Designing a minibinder against a HigA family antidote protein

An arginine, set on a helix directly beside an aspartate, marks the site on this target, an addiction module antidote protein of the HigA family from an unclassified Bradyrhizobium. Every structure and binding effect here is a prediction, presumably a reasonable guess, and none is measured.

Target sequence: MPTVSISNSITEGRSAPHPGMTMAKEYKAGPIRRKPTHPGAIVKRDVEALGLSVNQVALAIGVTRAALGNVVSEKSAVSPDMALRLAAYFRTEANLLLDMQRDYDVWTAREKIKGELDKIEPVEWDRDEVKG

Starting binder, 69 residues: MISFEVIDRIAYYVQFKLSVIEQILERAAADGDDSEEAKEKVKKQIAKVLKNLVDEIEEYIDFKLELLQ

Modelled complex:
Amino acid sequence: MPTVSISNSITEGRSAPHPGMTMAKEYKAGPIRRKPTHPGAIVKRDVEALGLSVNQVALAIGVTRAALGNVVSEKSAVSPDMALRLAAYFRTEANLLLDMQRDYDVWTAREKIKGELDKIEPVEWDRDEVKG
Amino acid sequence: MISFEVIDRIAYYVQFKLSVIEQILERAAADGDDSEEAKEKVKKQIAKVLKNLVDEIEEYIDFKLELLQ
């Protein structure tokens, strides 16, 4: 499970170390990391709670058993098409499954391309260069 | 803000689970089975969905806020 860098984005970094500061912590040295939950796990758990099989749901939403099976076993992403079909079935919006899939995909990609990301220099915005 | 993002996501989880619970209740009503066995089945199904909700929110919190502890 990767560690999400949430602390980097919010406020814990605002306690920036000063000389003599007593609260330096090894924040990212923790042994437990949390990979985001694949949206297929949500579908699997609720299909089970409804007392349905993957095959019953696949037939109902017009996909193959293999396609839905791969999603609920987390072997395949929830595509927009699949998310829309599942949302229609559950009479809800596709947003949750798509947002969860984005989190999962970003986490996976970040781990894969971390070295390349470290090489990218952010754009610099020059607000006063014209004046002098 | 991270707190608004977290609240918005929790709202989506809740919305999803309420829709599942609604389907459980509609199917039970359509079945028309007033037996105690049928009522107990509905209660168990709803309890399972609520446990799924709690578990999934906890997993999300661990993902988003684990670095805050």

The binder's first helix lies against target D46, L50, F90 and L96, and its second against target R34, P36 and R45. Mutated positions always belong to the binder. Each variant is made from, and compared with, the parent sequence, the best design so far.

Q: With E to L at position 22, I to M at 24 and N to S at 52, is the variant predicted to hold the target as well as before?

A: No, far less well. In the second helix, N52 hydrogen-bonds to target D46 and the backbone of R45, which the shorter serine hardly reaches. That loss may contribute, though the other mutations are not cleared: L22 has no steady contact, and M24 adds target A49.

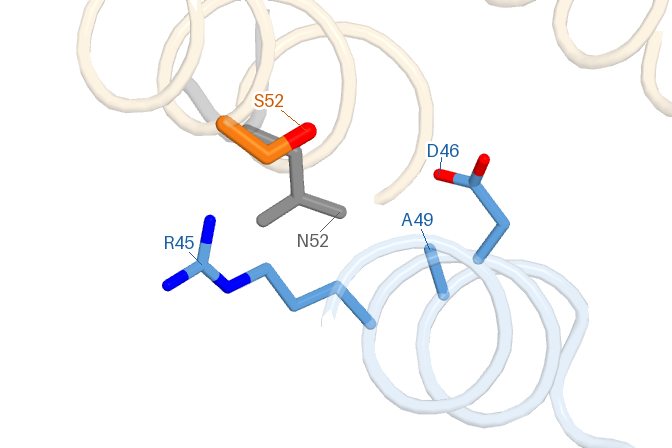
N to S at position 52 near target R45 and D46, with the old side chain gray, the new one orange and target residues blue. In every panel, a dashed line is a polar contact in that particular model; the text follows the consensus of the predictions, so the two can differ.

Q: If Q to L at position 23, D to E at 62, F to Y at 63 and L to A at 68 were made, would you expect a stronger or weaker binder?

A: Stronger, by prediction, and this becomes the parent sequence. L23 trades backbone hydrogen bonds for packing against target F90 and R91. The longer E62 forms a salt bridge with target R34, while Y63 keeps target P36 and D103 and adds R33, R34 and W107. Position 68 stays off the interface. Better reach plausibly helps, but the credit is shared.

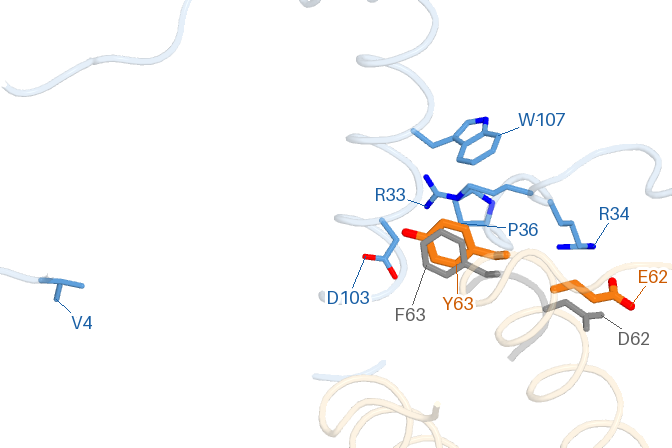
F to Y at position 63 and D to E at 62, with target R34, P36, D103 and W107.

Q: Are S to Q at position 19, K to R at 64 and L to R at 65 together favourable or unfavourable for predicted binding?

A: Unfavourable. The small S19 hydrogen-bonds to the backbone of target R91, whereas glutamine only rests against that residue. Positions 64 and 65 make no steady contact, so the missing bond is the visible suspect.

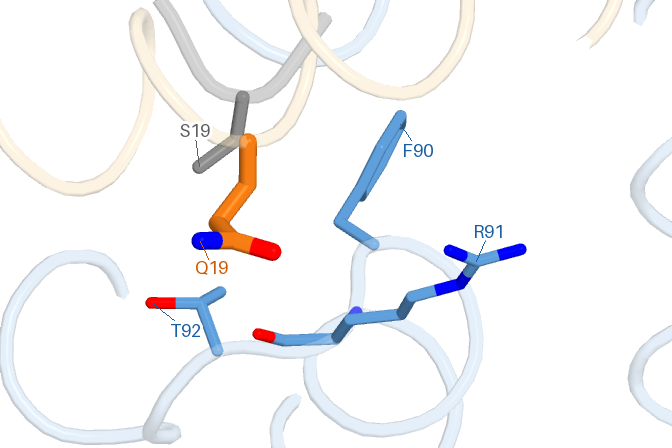
S to Q at position 19, with target F90, R91 and T92.

Q: Are Q to R at position 15, L to I at 23, E to D at 56 and Y to L at 63 predicted to strengthen or weaken binding?

A: To weaken it greatly. Of the tyrosine's broad contacts, L63 retains only target P36. The shorter D56 keeps the salt bridge to target R45 but no longer packs against it. I23 adds target L50, and R15 only grazes the target. The second helix's shrunken footprint probably matters.

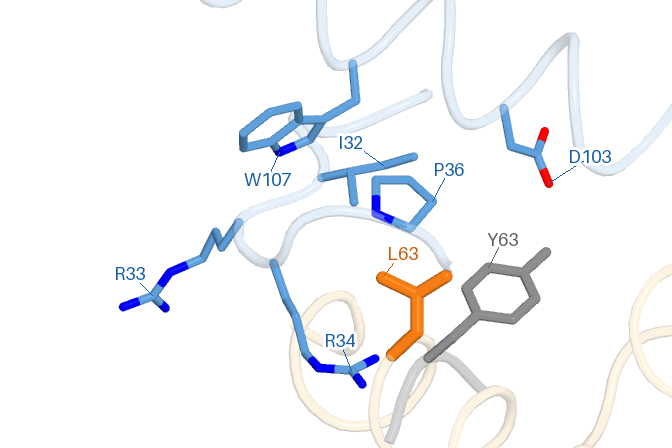
Y to L at position 63, with target P36, D103 and W107.

Q: With Y to H at position 12, F to M at 16, L to I at 67 and A to L at 68, is the variant predicted to bind more strongly than the parent sequence?

A: No, about equally, so the parent sequence stays. H12 loses target N95 and M16 loses target L97, but both still touch L96, and positions 67 and 68 have no steady partner. Large rings at 12 and 16 appear dispensable.

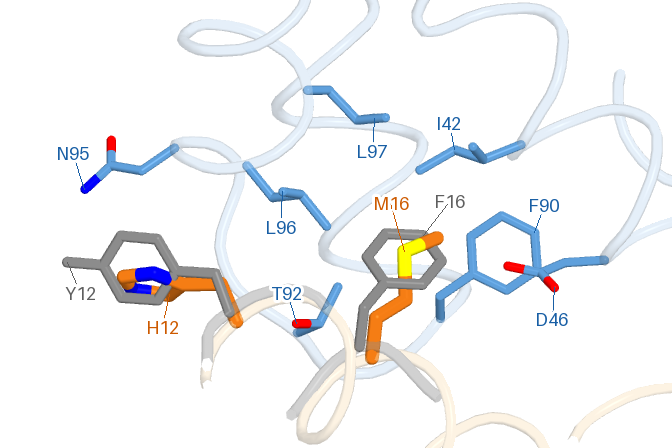
F to M at position 16 and Y to H at 12, with target F90, N95, L96 and L97.

Q: With F to M at position 16, K to R at 17, L to R at 23 and E to Q at 56, does the modelled variant hold on as well?

A: No, far less well, and its placement is too uncertain to read contacts. M16 was tolerated earlier. R17 keeps the charge that pairs with target D46, but R23 puts a positive charge where leucine met target F90 and R91, and Q56 cannot form a salt bridge with R45. Either could be costly.

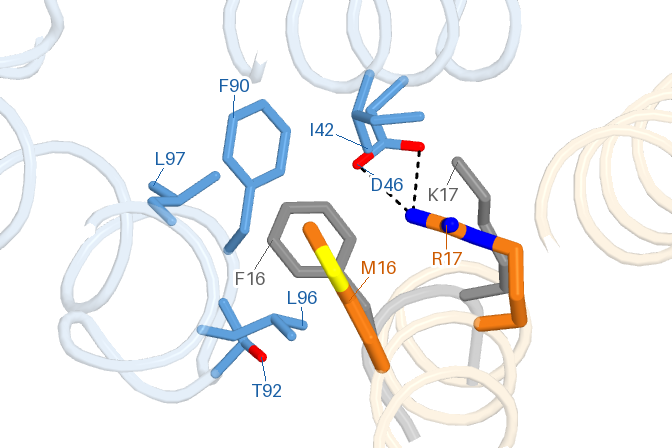
F to M at position 16 and K to R at 17, with target D46, F90 and L96.

Q: Would V to R at position 20, V to A at 49, E to Q at 56 and Q to Y at 69 give a stronger or weaker predicted binder?

A: Much weaker, with no reliable bound arrangement. Binder V20 sits against target D46 and L50, where a long, charged arginine may not fit, and the acid at 56 is gone again. Positions 49 and 69 had little or no contact to lose.

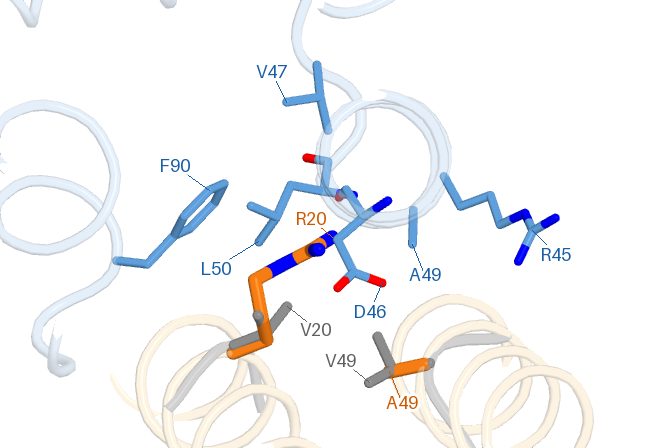
V to R at position 20 and V to A at 49, laid onto the earlier design's pose, with target D46, A49 and L50.

Q: State whether R to E at position 9, K to E at 48, E to I at 56 and E to K at 66 are together predicted to be favourable or unfavourable.

A: Very unfavourable, and the binder cannot be placed with confidence. In the parent sequence, binder R9, E56 and E66 form salt bridges with target D103, R45 and R33 respectively, and K48 touches target A49. Reversing or removing the charge of all three pairs is a likely cause.

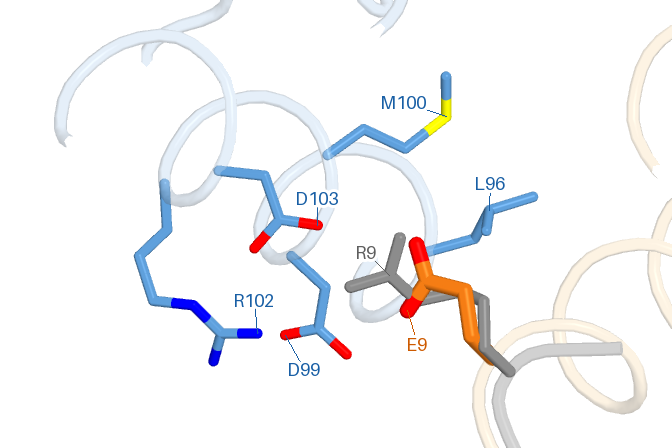
R to E at position 9, laid onto the earlier design's pose, with target D99, R102 and D103.

Q: Are Y to Q at position 12, F to H at 16 and V to I at 20 predicted to strengthen or weaken binding?

A: To strengthen it, and all three enter the parent sequence. H16 gives up target F90 and L97 but hydrogen-bonds to D46, as binder N52 lets go of that aspartate. The slightly larger I20 reaches target F90, and Q12 keeps L96. The pair at 16 and 20 seems to divide the work, one polar and one hydrophobic, though neither is tested alone.

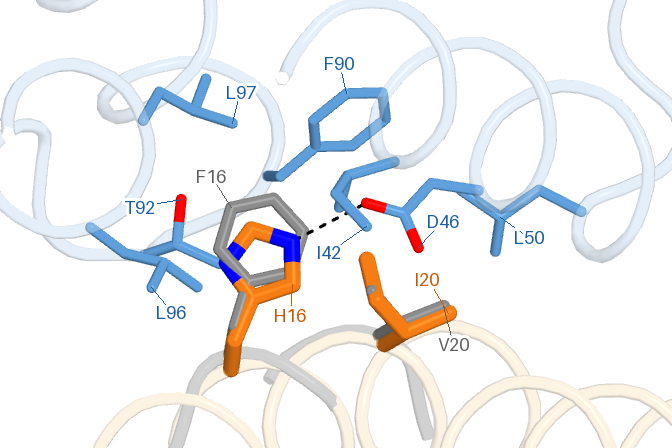
F to H at position 16 and V to I at 20, with target D46, L50, F90 and L96.

Q: Do R to E at position 9, E to Y at 56, E to Q at 62 and Y to R at 63 give a stronger predicted binder than the parent sequence?

A: No, a far weaker one. Binder E56 and E59 both lose their salt bridges to target R45, and Q62 leaves target R34. E9 pairs with target R102 but faces the like charges of D99 and D103. R63 pairs with target D103 but loses W107. The new pairs apparently cannot repay the losses.

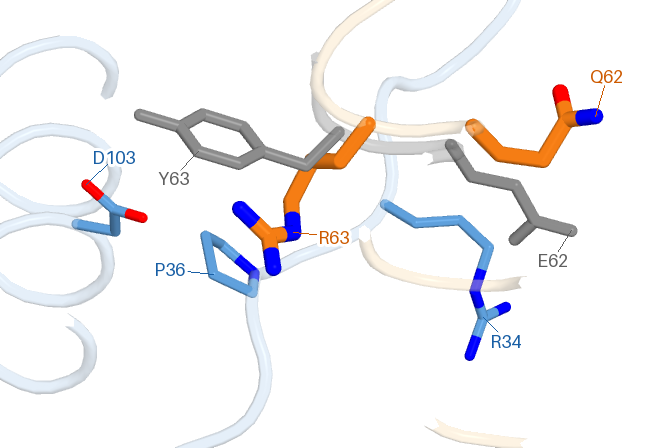
Y to R at position 63 and E to Q at 62, the old binder laid onto the new pose, with target R34, P36 and D103.

Q: With E to Q at position 58, L to R at 65 and E to S at 66, is the variant expected to hold on as well?

A: Yes, about as well, and the parent sequence is kept. Positions 58 and 65 have no steady contact, while position 66 shifts from target R33 to R34. This edge of the interface seems tolerant.

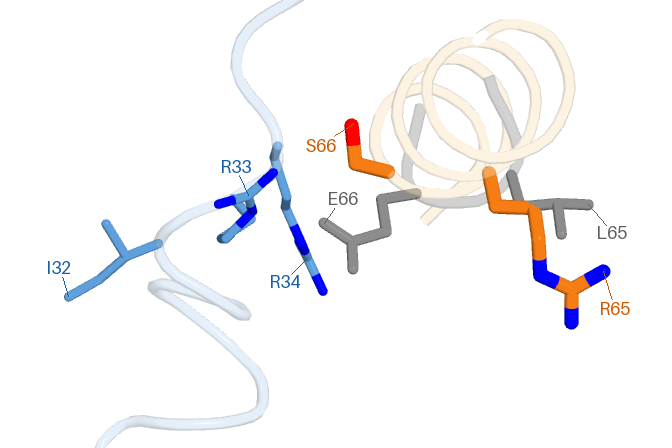
E to S at position 66 and L to R at 65, with target R33 and R34.

Q: If R to M at position 9, K to R at 17, L to F at 23 and E to Q at 59 were made, would predicted binding be stronger or weaker?

A: Much weaker, and the binder shifts. M9 gains hydrophobic contacts but loses the salt bridge to target D103. Q59 keeps its hydrogen bond to target T37 but loses the pairing with R45. F23 drops target F90, while R17 still pairs with D46. Extra packing seems a poor exchange for these charges.

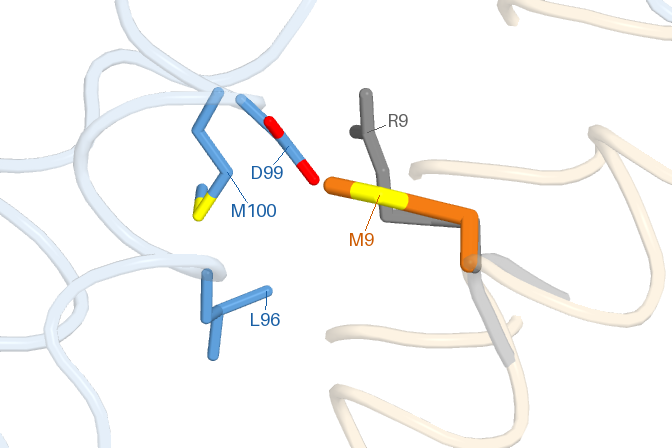
R to M at position 9, the old binder laid onto the new pose, with target L96, D99 and M100.

Q: Taken together, are E to Q at position 56, K to R at 64 and L to R at 65 favourable or unfavourable for modelled binding?

A: Unfavourable. Glutamine has nearly the shape of glutamate and still touches target I42, but it offers R45 only a hydrogen bond in place of a salt bridge. Positions 64 and 65 remain out of contact, so the charge at 56 probably matters, although an indirect effect of R64 is not excluded.

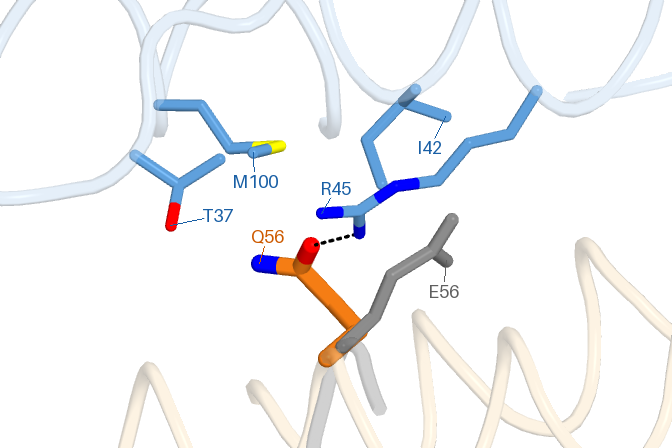
E to Q at position 56, with target I42 and R45.

Q: Are R to P at position 9, Y to H at 13, E to I at 62 and Q to D at 69 predicted to strengthen or weaken binding?

A: To weaken it. Proline, which tends to disrupt helices, leaves target D99 and D103. H13 no longer reaches target M100, I62 touches R34 without a salt bridge, and D69 has no steady partner. Binder Y63 also loses target W107, so the cost may be spread widely.

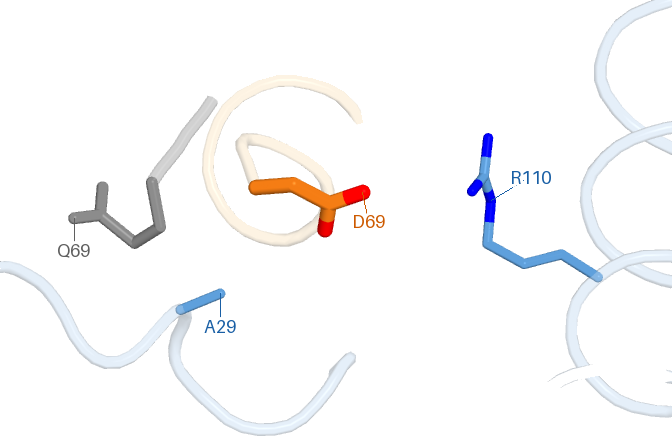
Q to D at position 69, the old binder laid onto the new pose, with target A29 and R110.

Q: With Q to R at position 12, E to K at 56 and E to D at 62, is the variant a stronger predicted binder than the parent sequence?

A: No, weaker. R12 gains salt bridges to target E93 and D99, but both salt bridges to target R45 disappear, and the shorter D62 misses R34. The pairs on the second helix may be worth more than those gained.

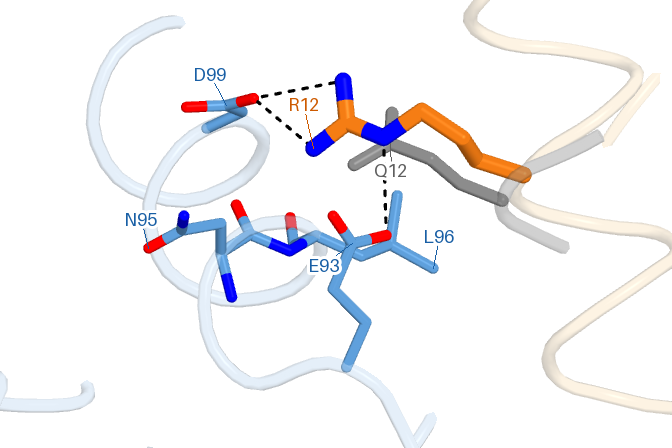
Q to R at position 12, with target E93, N95, L96 and D99.

Q: With R to Y at position 9, L to I at 23, N to G at 52 and L to V at 67, is the variant predicted to hold on as well?

A: No, far less well, and it sits differently. Y9 swaps the target D103 salt bridge for packing on L96 and M100. Glycine at 52 loses target R45 and may loosen the helix, and binder E59 also stops pairing with R45. I23 keeps its partners and V67 gains target I32, so positions 9 and 52 look the likelier causes.

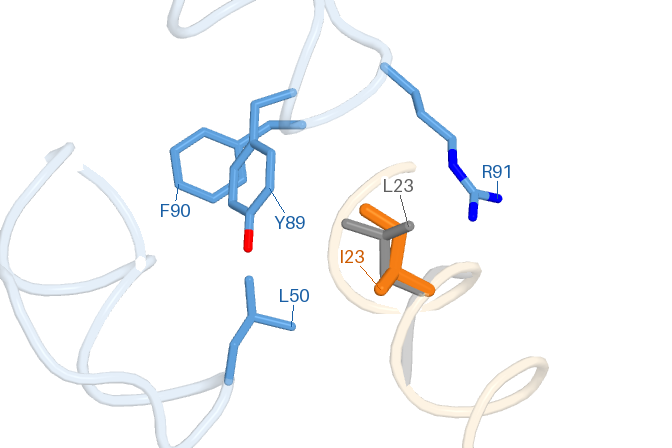
L to I at position 23, the old binder laid onto the new pose, with target L50, F90 and R91.

Q: Would you expect L to A at position 23, E to A at 26, E to K at 56 and Y to R at 63 to give a stronger or weaker binder?

A: Much weaker by prediction, with a shifted pose. The alanines give up the packing on target F90 and the salt bridge to R91. K56 brings a like charge to target R45, and R63 gains a pairing with D103 but loses W107. Both helices seem to lose anchors.

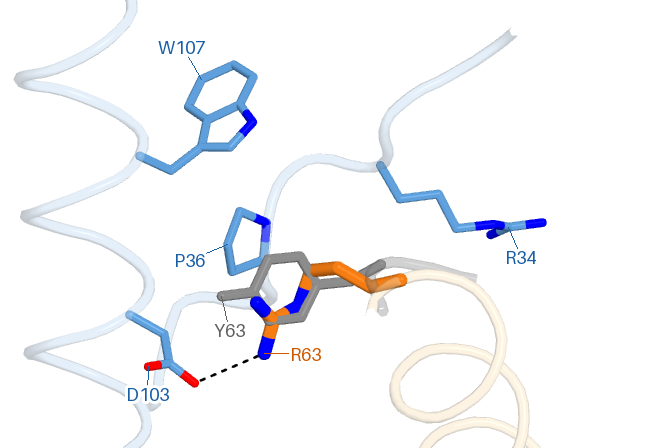
Y to R at position 63, with target P36, D103 and W107.

Q: State whether Q to N at position 12, S to A at 19, E to R at 22 and E to M at 56 are together favourable or unfavourable for predicted binding.

A: Unfavourable. M56 keeps target I42 but loses R45, suggesting that packing alone is insufficient there. A19 lacks the hydroxyl that bonded to the backbone of target R91, R22 brings a like charge near that arginine, and N12 only brushes target L96. Any of these may contribute.

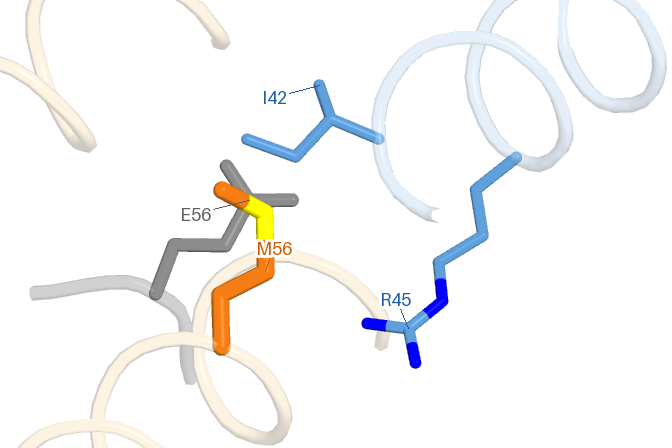
E to M at position 56, with target I42 and R45.

The best design has a confidently predicted interface and is expected to bind better than the start. It carries Y to Q at position 12, F to H at 16, V to I at 20, Q to L at 23, D to E at 62, F to Y at 63 and L to A at 68.

Final sequence: MISFEVIDRIAQYVQHKLSIIELILERAAADGDDSEEAKEKVKKQIAKVLKNLVDEIEEYIEYKLELAQ

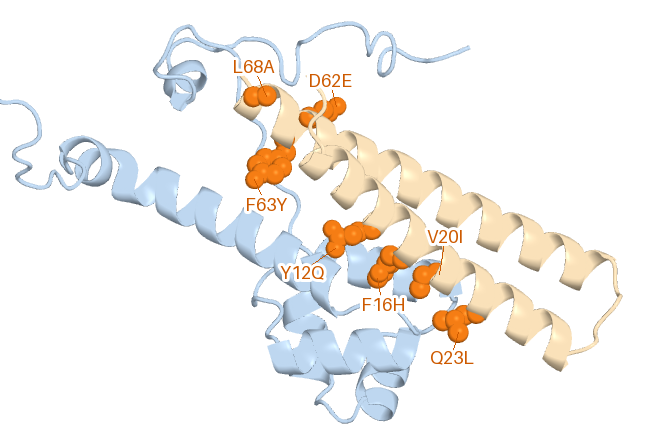
The whole final complex, with the target pale blue, the binder pale orange and side chains that differ from the start as orange spheres.

Because the mutations come in groups, the preferences for single positions are inferences. On the second helix, the predictions favor glutamates at 56 and 59 for target R45 and at 62 for target R34, with a tyrosine at 63 spanning target P36, D103 and W107. Position 56 gives the most consistent signal, since every variant replacing its glutamate fares worse.

On the first helix, they favor isoleucine at 20 and leucine at 23 against target L50 and F90, histidine at 16 and lysine at 17 for target D46, and tyrosine at 13 over target L96 and M100. Arginine at 9 suits target D103, while serine at 19 and glutamate at 26 suit target R91. Positions 12, 58 and 65 to 68 appear more forgiving. The predictions argue against removing or reversing the charges facing target R45 and D103, putting arginine at 20 or 23, shrinking the asparagine at 52, or giving up the aromatic ring at 63.